Side-chain replacements at the interface of an antibody Fv with HslJ

The antibody Fv considered here covers several strands of the Taibaiella heat shock protein HslJ and the loops around them. This surface combines a glycine-rich stretch, aliphatic side chains, basic residues and a methionine-bearing loop.

Target sequence: MRYLLVLSLFALASCSATRQTGKSADTAAKASLKGTVWTLSRIPGTEMEKTRKPVTILLSDTSARYGGYGGCNGYGGDYVLNGDSLKLGEVLATMMACKPGSHTENNFFKALRETNMYQISGDKLLLKNGNTTLAELTRSKKD

Starting design: VH: QVQLQQSGAELVKPGASVKLSCKASGYFAEIFSMYWVKQRPGQGLEWIGEIDGYYGGTNFNEKFKSKATLTVDKSSSTAYMQLSSLTSEDSAVYYCTRESQPFYWGQGTLVTVSA VL: DIQMTQSPASLSVSVGETVTITCRASENIDGKLAWYQQKQGKSPQLLVYAASNLVDGVPSRFSGSGSGTQYSLKINSLQSEDFGSYYCQHATEDYMTFGGGTKLEIK

Predicted structure:
Amino acid sequence: MRYLLVLSLFALASCSATRQTGKSADTAAKASLKGTVWTLSRIPGTEMEKTRKPVTILLSDTSARYGGYGGCNGYGGDYVLNGDSLKLGEVLATMMACKPGSHTENNFFKALRETNMYQISGDKLLLKNGNTTLAELTRSKKD
Amino acid sequence: QVQLQQSGAELVKPGASVKLSCKASGYFAEIFSMYWVKQRPGQGLEWIGEIDGYYGGTNFNEKFKSKATLTVDKSSSTAYMQLSSLTSEDSAVYYCTRESQPFYWGQGTLVTVSA
Amino acid sequence: DIQMTQSPASLSVSVGETVTITCRASENIDGKLAWYQQKQGKSPQLLVYAASNLVDGVPSRFSGSGSGTQYSLKINSLQSEDFGSYYCQHATEDYMTFGGGTKLEIK
């Protein structure tokens, strides 16, 4: 038996549709901002060098802290979230030496510092300042 | 708050293997690398290698590449280091430390290889 | 890999004195250096990162300085709880290396 999501739907006047349905809600569901590991896909206007591991951000769902891998160093900070408004506090990072010529970490940290809004569509997260997209991220693969 | 809890002391015979654990508590353990460091009695600190907590990729000090095997269990936020073919040179305290600001260190695991 | 040469290897001093521990890198490391304190029987604790930034909660009598290949940790007005071993550290994406350590003994 299928698990019935709350079908806040249904006005059907025709066909024998007691029914049904259920799967469309799952395919339309979007990821939660908090508690999801997001992998950086693109910073508009920049090229990203290959990093040792994917660049990530995770916003804790039980505290107001965020963190991840910035492209060279691990990093973290505090966040404030109110509706679609998102402020990522001061980025505190380890101070390991990065490969010469690398730029992704600096560009990503700049995007984090300038973020004041976010938008999620499916598996995609946009970090934004007003209507300007600063970074695009994708929900990290499940294992 | 991040805490790293390491497994207890080990007394092992030469030629055996041992598997040490390091459990991270707090957020972000699943996305940060774990580093392993060796300290022989009265000696300095020596980096062994690292493992990424999310993707499992490793990077080793060449000296330890054939000695140590690093693994991670994401569901329990636990990193493991297996040391093989033990000799008296492997008697040491082994620390795990996590890349974050600041780096956090486990309490250390003493391994004694009794020849 | 970059070599870290730390000096002195040991130092015997009295409470109230000022000590300086040095770390020399074989190449320019652009301030990417940390200082750790390890008390007897304990794990290392970070004191300074990025050459000169003091970790919250570390007493202000500790300070780090330096650039290029030359770095120092200074302890003003040494206290009895400051004895132990001190290590400088440099790390890149590819490796982590420590200085040989300085054992600080209270005279």
């Amino acid at each position: 038996m299928r698990y019935l999501l709350v079908l806040s739907l249904f006005a059907l006047a025709s066909c024998s549709a007691t029914r049904q349905t259920g799967k469309s809600a799952d395919t339309a569901a979007k990821a939660s901002l908090k508690g999801t590991v997001w992998t950086l896909s693109r910073i508009p206007g920049t090229e990203m060098e290959k990093t040792r591991k994917p660049v990530t951000i995770l916003l804790s769902d039980t505290s107001a802290r965020y963190g991840g891998y910035g492209g060279c160093n691990g990093y973290g900070g505090d966040y404030v979230l109110n509706g679609d408004s998102l402020k990522l506090g001061e980025v505190l990072a380890t101070m390991m030496a990065c490969k010469p010529g690398s730029h992704t970490e600096n560009n990503f940290f700049k995007a984090l510092r300038e973020t004041n809004m976010y938008q999620i569509s499916g598996d995609k997260l946009l970090l934004k300042n007003g209507n300007t997209t600063l970074a695009e991220l994708t929900r990290s693969k499940k294992d | 708050q991040v805490q790293l809890q390491q497994s207890g002391a080990e007394l092992v015979k030469p030629g055996a293997s041992v598997k040490l654990s390091c459990k991270a508590s707090g957020y972000f353990a699943e996305i940060f690398s774990m580093y392993w460091v060796k300290q022989r009695p009265g000696q300095g600190l020596e980096w062994i290698g690292e493992i990424d907590g999310y993707y499992g990729g490793t990077n080793f000090n060449e000296k330890f590449k054939s000695k140590a095997t690093l693994t991670v269990d994401k569901s329990s936020s636990t990193a493991y280091m297996q040391l093989s073919s033990l000799t008296s040179e492997d008697s040491a305290v082994y620390y795990c430390t996590r890349e974050s600001q600041p780096f956090y260190w486990g309490q250390g695991t003493l391994v004694t290889v009794s020849a | 890999d970059i070599q870290m040469t730390q000096s002195p290897a040991s130092l015997s001093v009295s409470v109230g004195e000022t000590v300086t521990i040095t770390c020399r890198a074989s190449e320019n490391i652009d301030g990417k250096l940390a200082w750790y304190q390890q008390k007897q029987g304990k794990s290392p604790q970070l004191l300074v990162y990025a050459a000169s930034n003091l970790v919250d909660g570390v007493p202000s009598r500790f300070s780090g300085s330096g650039s290029g290949t030359q770095y120092s940790l200074k302890i003003n007005s040494l206290q009895s709880e400051d004895f132990g071993s001190y290590y400088c550290q440099h790390a890149t994406e590819d490796y982590m290396t420590f200085g040989g350590g300085t054992k600080l003994e209270i005279k």

Binder residues are marked HC (heavy chain) or LC (light chain), and unmarked residues belong to the target. Numbering is sequential along each chain and follows no antibody scheme. Each trial modifies the best design so far, called the parent sequence. All structures and outcomes come from computation, not experiment.

Trial 1. The binder bearing HC Glu50→Pro/HC Phe103→Thr is predicted to stick to the target far worse than the parent sequence. Originally, HC Glu50 forms a salt bridge with Arg52 and HC Phe103 rests against Thr94. The variant cannot be placed reliably, so its contacts are unknown. Proline removes the charge and may distort the backbone, while threonine offers less packing surface, and either could be responsible.

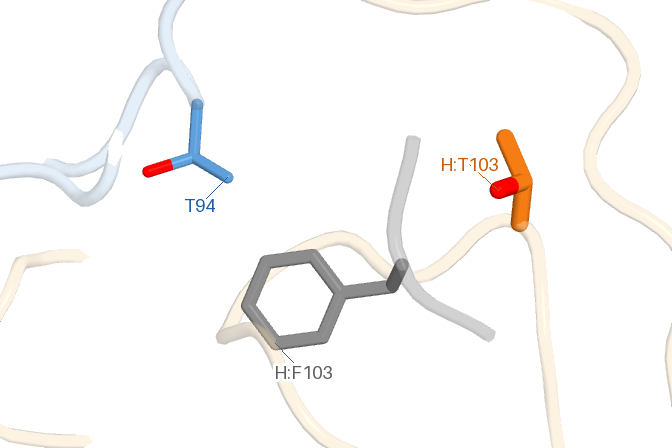
HC Phe103→Thr beside target Thr94, with the variant superposed on the parent pose, the old side chain in gray, the new in orange and the target in blue. Here and below, any dashes link polar atoms that lie close in one sampled model; the discussion ignores those that don't recur across predictions.

Trial 2. The computed effect of HC Tyr27→Asn/HC Phe28→Arg on binding is strongly detrimental. In CDR-H1, HC Phe28 lies across Leu58, Arg65, Tyr66 and Gly67, whereas the arginine meets Val37 instead. HC Asn27 hydrogen-bonds to Asp61 where the tyrosine only grazed the target, but HC Ile31 loses Leu58. A positive charge may be poorly suited to the neighborhood of Arg65.

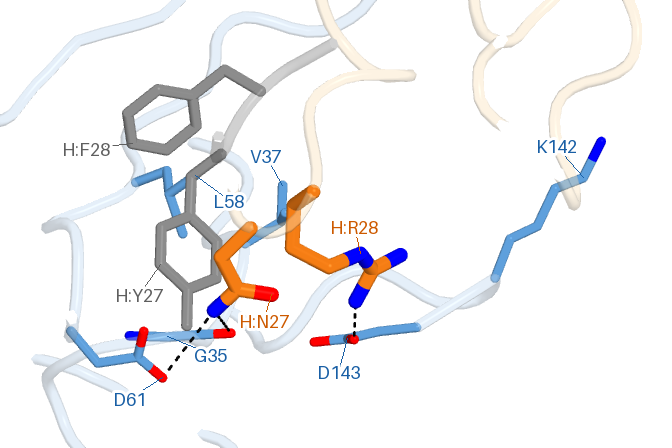
HC Tyr27→Asn/HC Phe28→Arg with target Val37, Leu58 and Asp61, the parent superposed on the new pose.

Trial 3. The HC Phe28→Asn/HC Phe32→Tyr variant, built from the parent sequence, is predicted to be the weaker binder. Of the former ring's partners, HC Asn28 retains only Leu58. HC Tyr32 exchanges packing on Gly68 for a hydrogen bond to the Tyr75 backbone. Glycine leaves a strand's flat backbone open to an aromatic ring, and the polar contact may not repay the lost coverage.

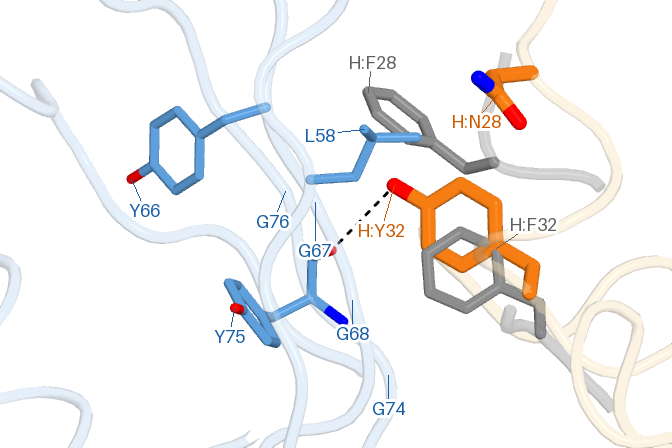
HC Phe28→Asn/HC Phe32→Tyr with target Leu58, Gly67, Gly68 and Tyr75.

Trial 4. The HC Ser100→Gly variant is expected to keep roughly the affinity of the parent sequence. Serine and glycine alike only brush Thr94 from this CDR-H3 position, suggesting that the hydroxyl contributes little. The replacement is not retained.

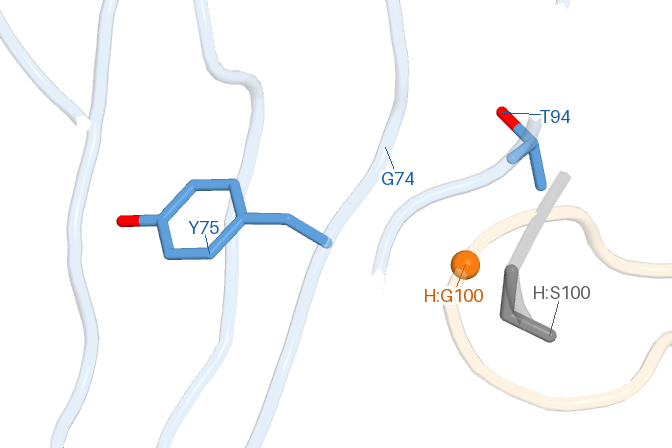
HC Ser100→Gly with target Gly74, Tyr75 and Thr94.

Trial 5. The modeled complex suggests that HC Ser100→Asp/LC Glu93→Thr loosens binding relative to the parent sequence. In CDR-L3, LC Thr93 preserves the glutamate's contacts with Arg52 and Cys72. It loses the salt bridge to Lys99, hydrogen bonds to the Ala97 and Lys99 backbones, and packing against Cys98. These losses plausibly explain the result, although a cost from the still peripheral HC Asp100 cannot be excluded.

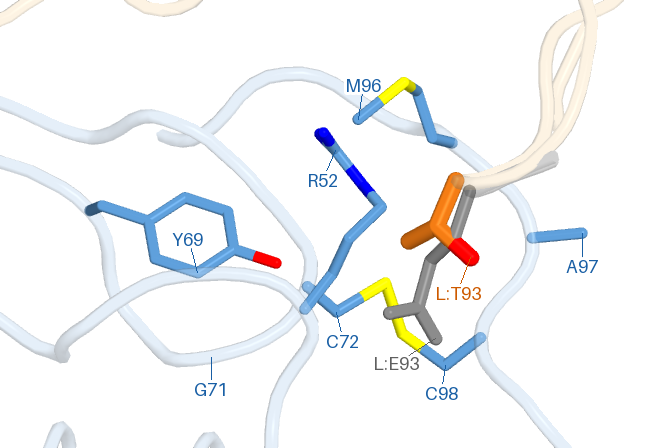
LC Glu93→Thr with target Arg52, Cys72, Ala97 and Cys98.

Trial 6. For the binder carrying HC Tyr55→Gly/HC Phe103→Ile, predicted association is on par with the parent sequence, which stays in place. Glycine gives up the tyrosine's hydrogen bond to Thr39 and its packing against Pro54, while isoleucine maintains contact with Thr94. The lost contacts may be worth little, or may be offset by new ones, including those of HC Tyr27 with Leu58 and Asp61.

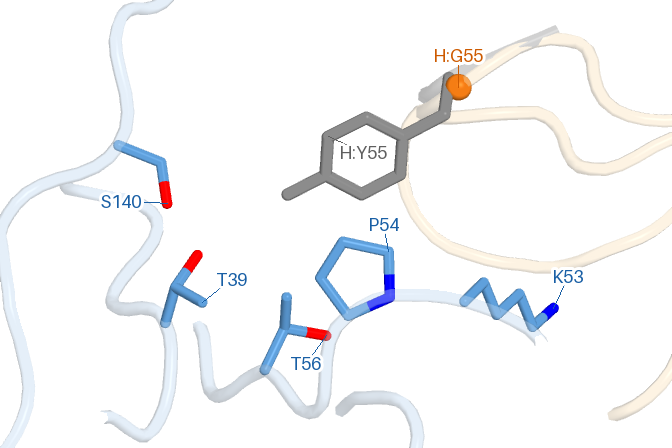
HC Tyr55→Gly with target Thr39, Pro54 and Thr56.

Trial 7. The binder bearing HC Phe28→Asn/LC Lys32→Tyr is predicted to hold the target better than the parent sequence, and both replacements are carried forward. In CDR-L1, the lysine reaches only Ala97, whereas LC Tyr32 spreads over Met95, Met96 and Ala97. HC Asn28 covers less surface than phenylalanine but hydrogen-bonds to the Leu58 backbone. Elsewhere, HC Tyr27 gains a hydrogen bond to Arg65 and HC Glu50 a salt bridge to Lys53. Aromatic rings pair well with methionine, and the asparagine also occurs in the unfavorable trial 3, so the tyrosine is a plausible contributor, but neither replacement is tested alone.

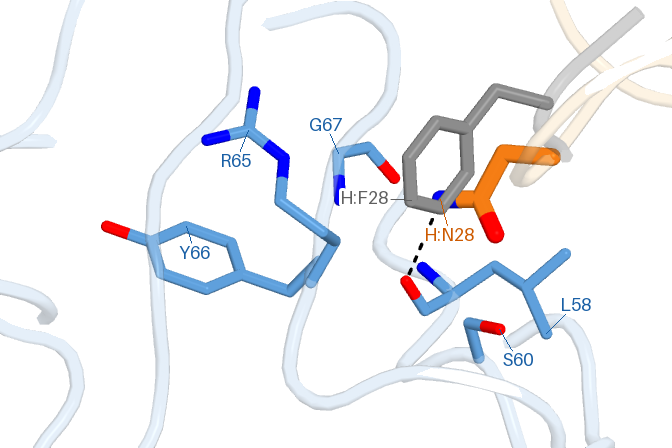
HC Phe28→Asn with target Leu58, Arg65, Tyr66 and Gly67.

Trial 8. The effect of HC Ile31→Val/HC Glu99→Asp on modeled binding is severely detrimental. Valine keeps the contacts with Val37 and Leu58. Aspartate, however, lies against Thr94, abandoning the glutamate's salt bridge to Lys53 and its packing with Gly74 and Met96, and nearby HC Gln101 leaves Leu92 and Ala93. The charge is conserved, but an acid shorter by one methylene may be unable to reach Lys53.

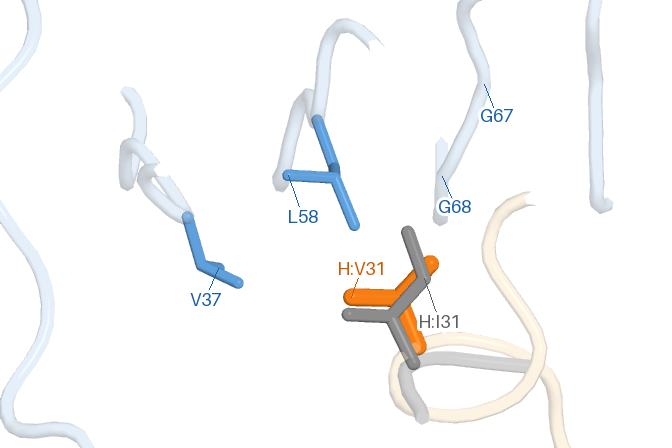
HC Ile31→Val with target Val37, Leu58, Gly67 and Gly68.

Trial 9. Built from the parent sequence, the LC His90→Val/LC Ala91→Ile variant is computed to be much the weaker binder. Valine loses the histidine's marginal contact with Ala97, while isoleucine keeps alanine's packing against Met96 and its backbone hydrogen bond with Ala97. Their neighbors change more: LC Thr92 no longer touches Ala97, and LC Glu93 loses its backbone bond to it. The β-branched residues may therefore reshape CDR-L3.

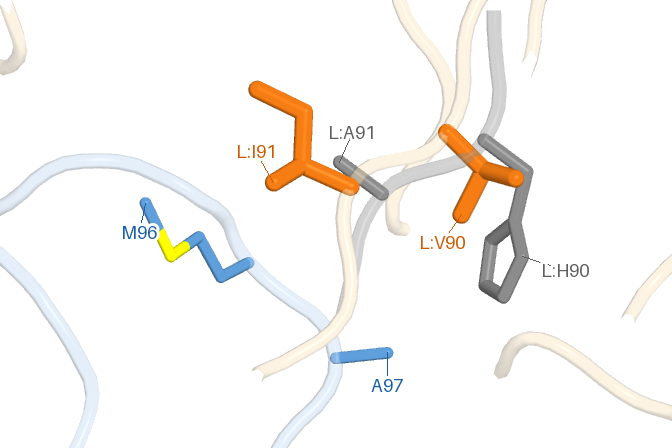
LC His90→Val/LC Ala91→Ile with target Met96 and Ala97.

Trial 10. The HC Tyr55→Phe variant is predicted to gain affinity and becomes the parent sequence. In the preceding design, this CDR-H2 tyrosine hydrogen-bonds to Thr39 and Ser140 and rests on Pro54. Phenylalanine forgoes those bonds and settles against Pro54, Thr56 and Ser140. The hydroxyl's bonds probably do not repay the cost of removing it from water, while the plain ring packs more fully. This reading also fits the tolerance of glycine in trial 6.

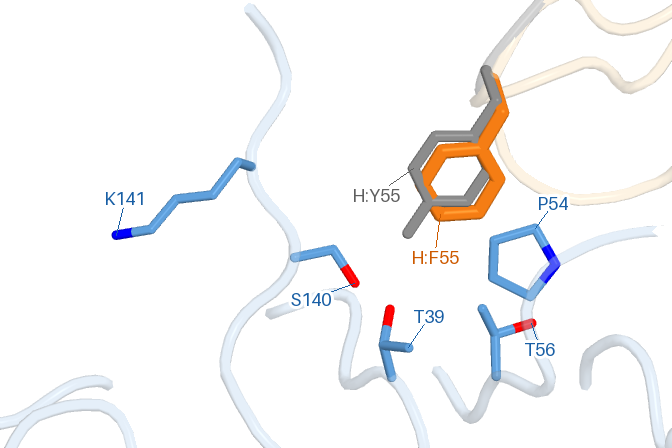
HC Tyr55→Phe with target Thr39, Pro54, Thr56 and Ser140.

Trial 11. The modeled complex suggests that HC Asn28→Phe/HC Ile31→Asp greatly loosens binding. The pose shifts, and the restored phenylalanine finds no stable partner where asparagine held Leu58. Aspartate leaves the isoleucine's site on Val37 and Leu58 and merely skims the target, while HC Glu99 loses its salt bridge to Lys53. Since the starting design accommodates HC Phe28, a charge facing this aliphatic patch is the likelier cause.

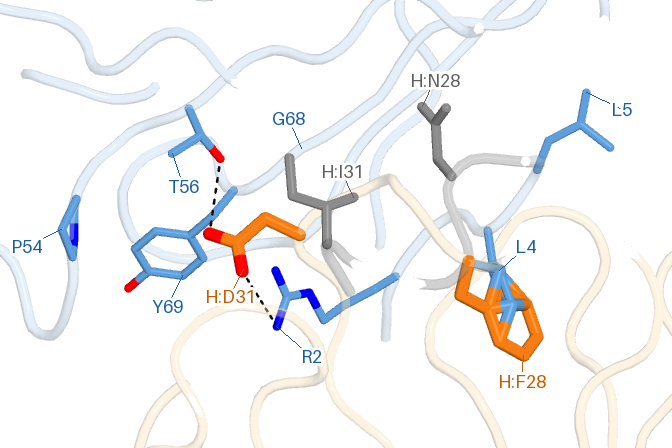
HC Asn28→Phe/HC Ile31→Asp with target Pro54, Thr56, Gly68 and Tyr69.

Trial 12. For the binder carrying HC Ser100→Gly/HC Gln101→Thr, computed association is about level with the parent sequence, and neither replacement is kept. HC Gly100 remains marginal, and threonine moves the glutamine's packing from Leu92 and Ala93 to Ala93 and Thr94. HC Glu99 also loses Gly74 and its salt bridge to Lys53. The contacts do not explain why this is tolerated, which cautions against attributing trial 8 to that bridge alone.

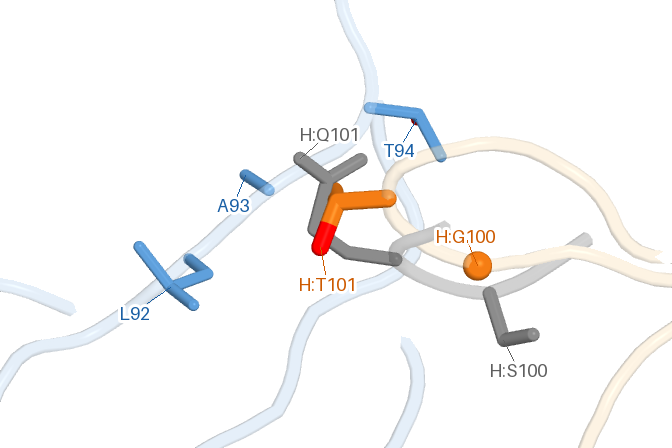
HC Ser100→Gly/HC Gln101→Thr with target Leu92, Ala93 and Thr94.

Trial 13. The binder bearing HC Tyr54→Asn is expected to stick far worse than the parent sequence. The CDR-H2 tyrosine spans Val37, Ser140 and Lys142, whereas asparagine touches only Val37. Here the loss belongs to a single replacement, probably because a small amide cannot match the ring's reach toward the target's C-terminal segment.

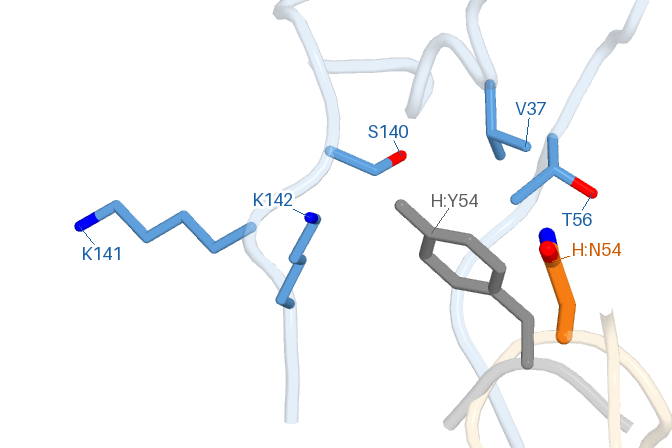
HC Tyr54→Asn with target Val37, Ser140 and Lys142.

Trial 14. The predicted effect of HC Glu99→Asp/LC Thr92→Asp on binding is highly unfavorable. LC Asp92 meets Ala97 as threonine does, but HC Asp99 loses Lys53 and Met96 and only grazes Gly74 and Thr94. The binder shifts, and HC Gln101 again leaves Leu92 and Ala93. The resemblance to trial 8 suggests that glutamate's length helps seat CDR-H3 as a whole.

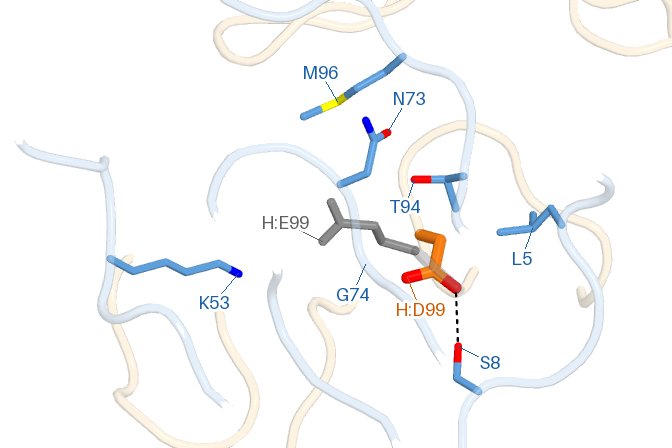
HC Glu99→Asp with target Lys53, Gly74, Thr94 and Met96.

Trial 15. The HC Ile31→Val/LC Thr92→Asp variant, derived from the parent sequence, is modeled as the weaker binder. Valine retains Val37 and Leu58 and adds Gly68, and aspartate retains Ala97, so local contacts offer no clear explanation, though HC Glu50 loses its bridge to Lys53. The decline is smaller than when either replacement accompanies HC Glu99→Asp, further implicating that change in trials 8 and 14.

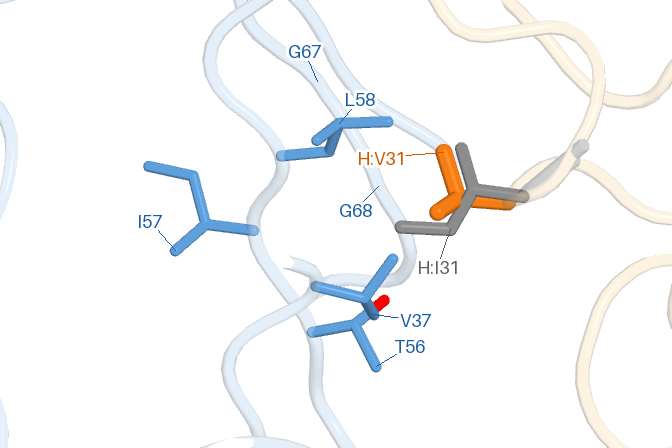
HC Ile31→Val with target Val37, Leu58 and Gly68.

Trial 16. The HC Tyr35→Thr/LC Tyr49→Met variant is expected to lose affinity relative to the parent sequence. HC Thr35 lacks the tyrosine's glancing contacts with Arg52 and Met96, while framework residue LC Met49 still meets Met95. Elsewhere, HC Glu50 loses its bridge to Lys53, HC Glu99 leaves Gly74 and HC Gln101 leaves Ala93. One or both tyrosines may help position the surrounding residues.

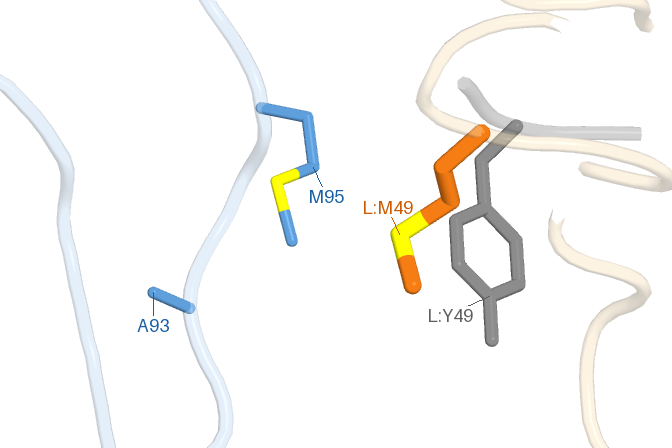
LC Tyr49→Met with target Ala93 and Met95.

The best design is that of trial 10, carrying HC Phe28→Asn/HC Tyr55→Phe/LC Lys32→Tyr. It is predicted to bind far better than the starting design, and its interface is modeled with confidence.

Final design: VH: QVQLQQSGAELVKPGASVKLSCKASGYNAEIFSMYWVKQRPGQGLEWIGEIDGYFGGTNFNEKFKSKATLTVDKSSSTAYMQLSSLTSEDSAVYYCTRESQPFYWGQGTLVTVSA VL: DIQMTQSPASLSVSVGETVTITCRASENIDGYLAWYQQKQGKSPQLLVYAASNLVDGVPSRFSGSGSGTQYSLKINSLQSEDFGSYYCQHATEDYMTFGGGTKLEIK

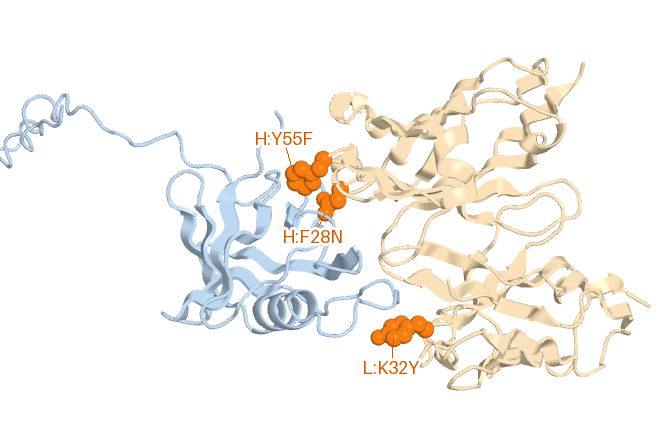
The final complex, with the target in pale blue, the binder in pale orange and side chains that differ from the start as orange spheres.

The predictions favor a binder that meets the target's basic residues with acids: HC Glu50, HC Asp52 and HC Glu99 around Arg52 and Lys53, and LC Glu93 and LC Asp94 at Lys99. Around these they favor aromatic packing, with HC Tyr54 spanning Val37 and the C-terminal segment, HC Phe55 on Pro54 and Thr56, HC Phe32 over Gly67 and Gly68, and LC Tyr32 on the methionine loop. Nonpolar HC Ile31 covers Val37 and Leu58, while HC Asn28 and LC Ala91 hydrogen-bond to the target backbone.

The evidence is most direct for a large ring at HC position 54 and a ring without a hydroxyl at HC position 55. Paired replacements argue, less certainly, against proline at HC 50, charge at HC 28 or HC 31, shortening HC Glu99 or LC Glu93, branching at LC 90 and LC 91, and removing the tyrosines at HC 35 and LC 49 together.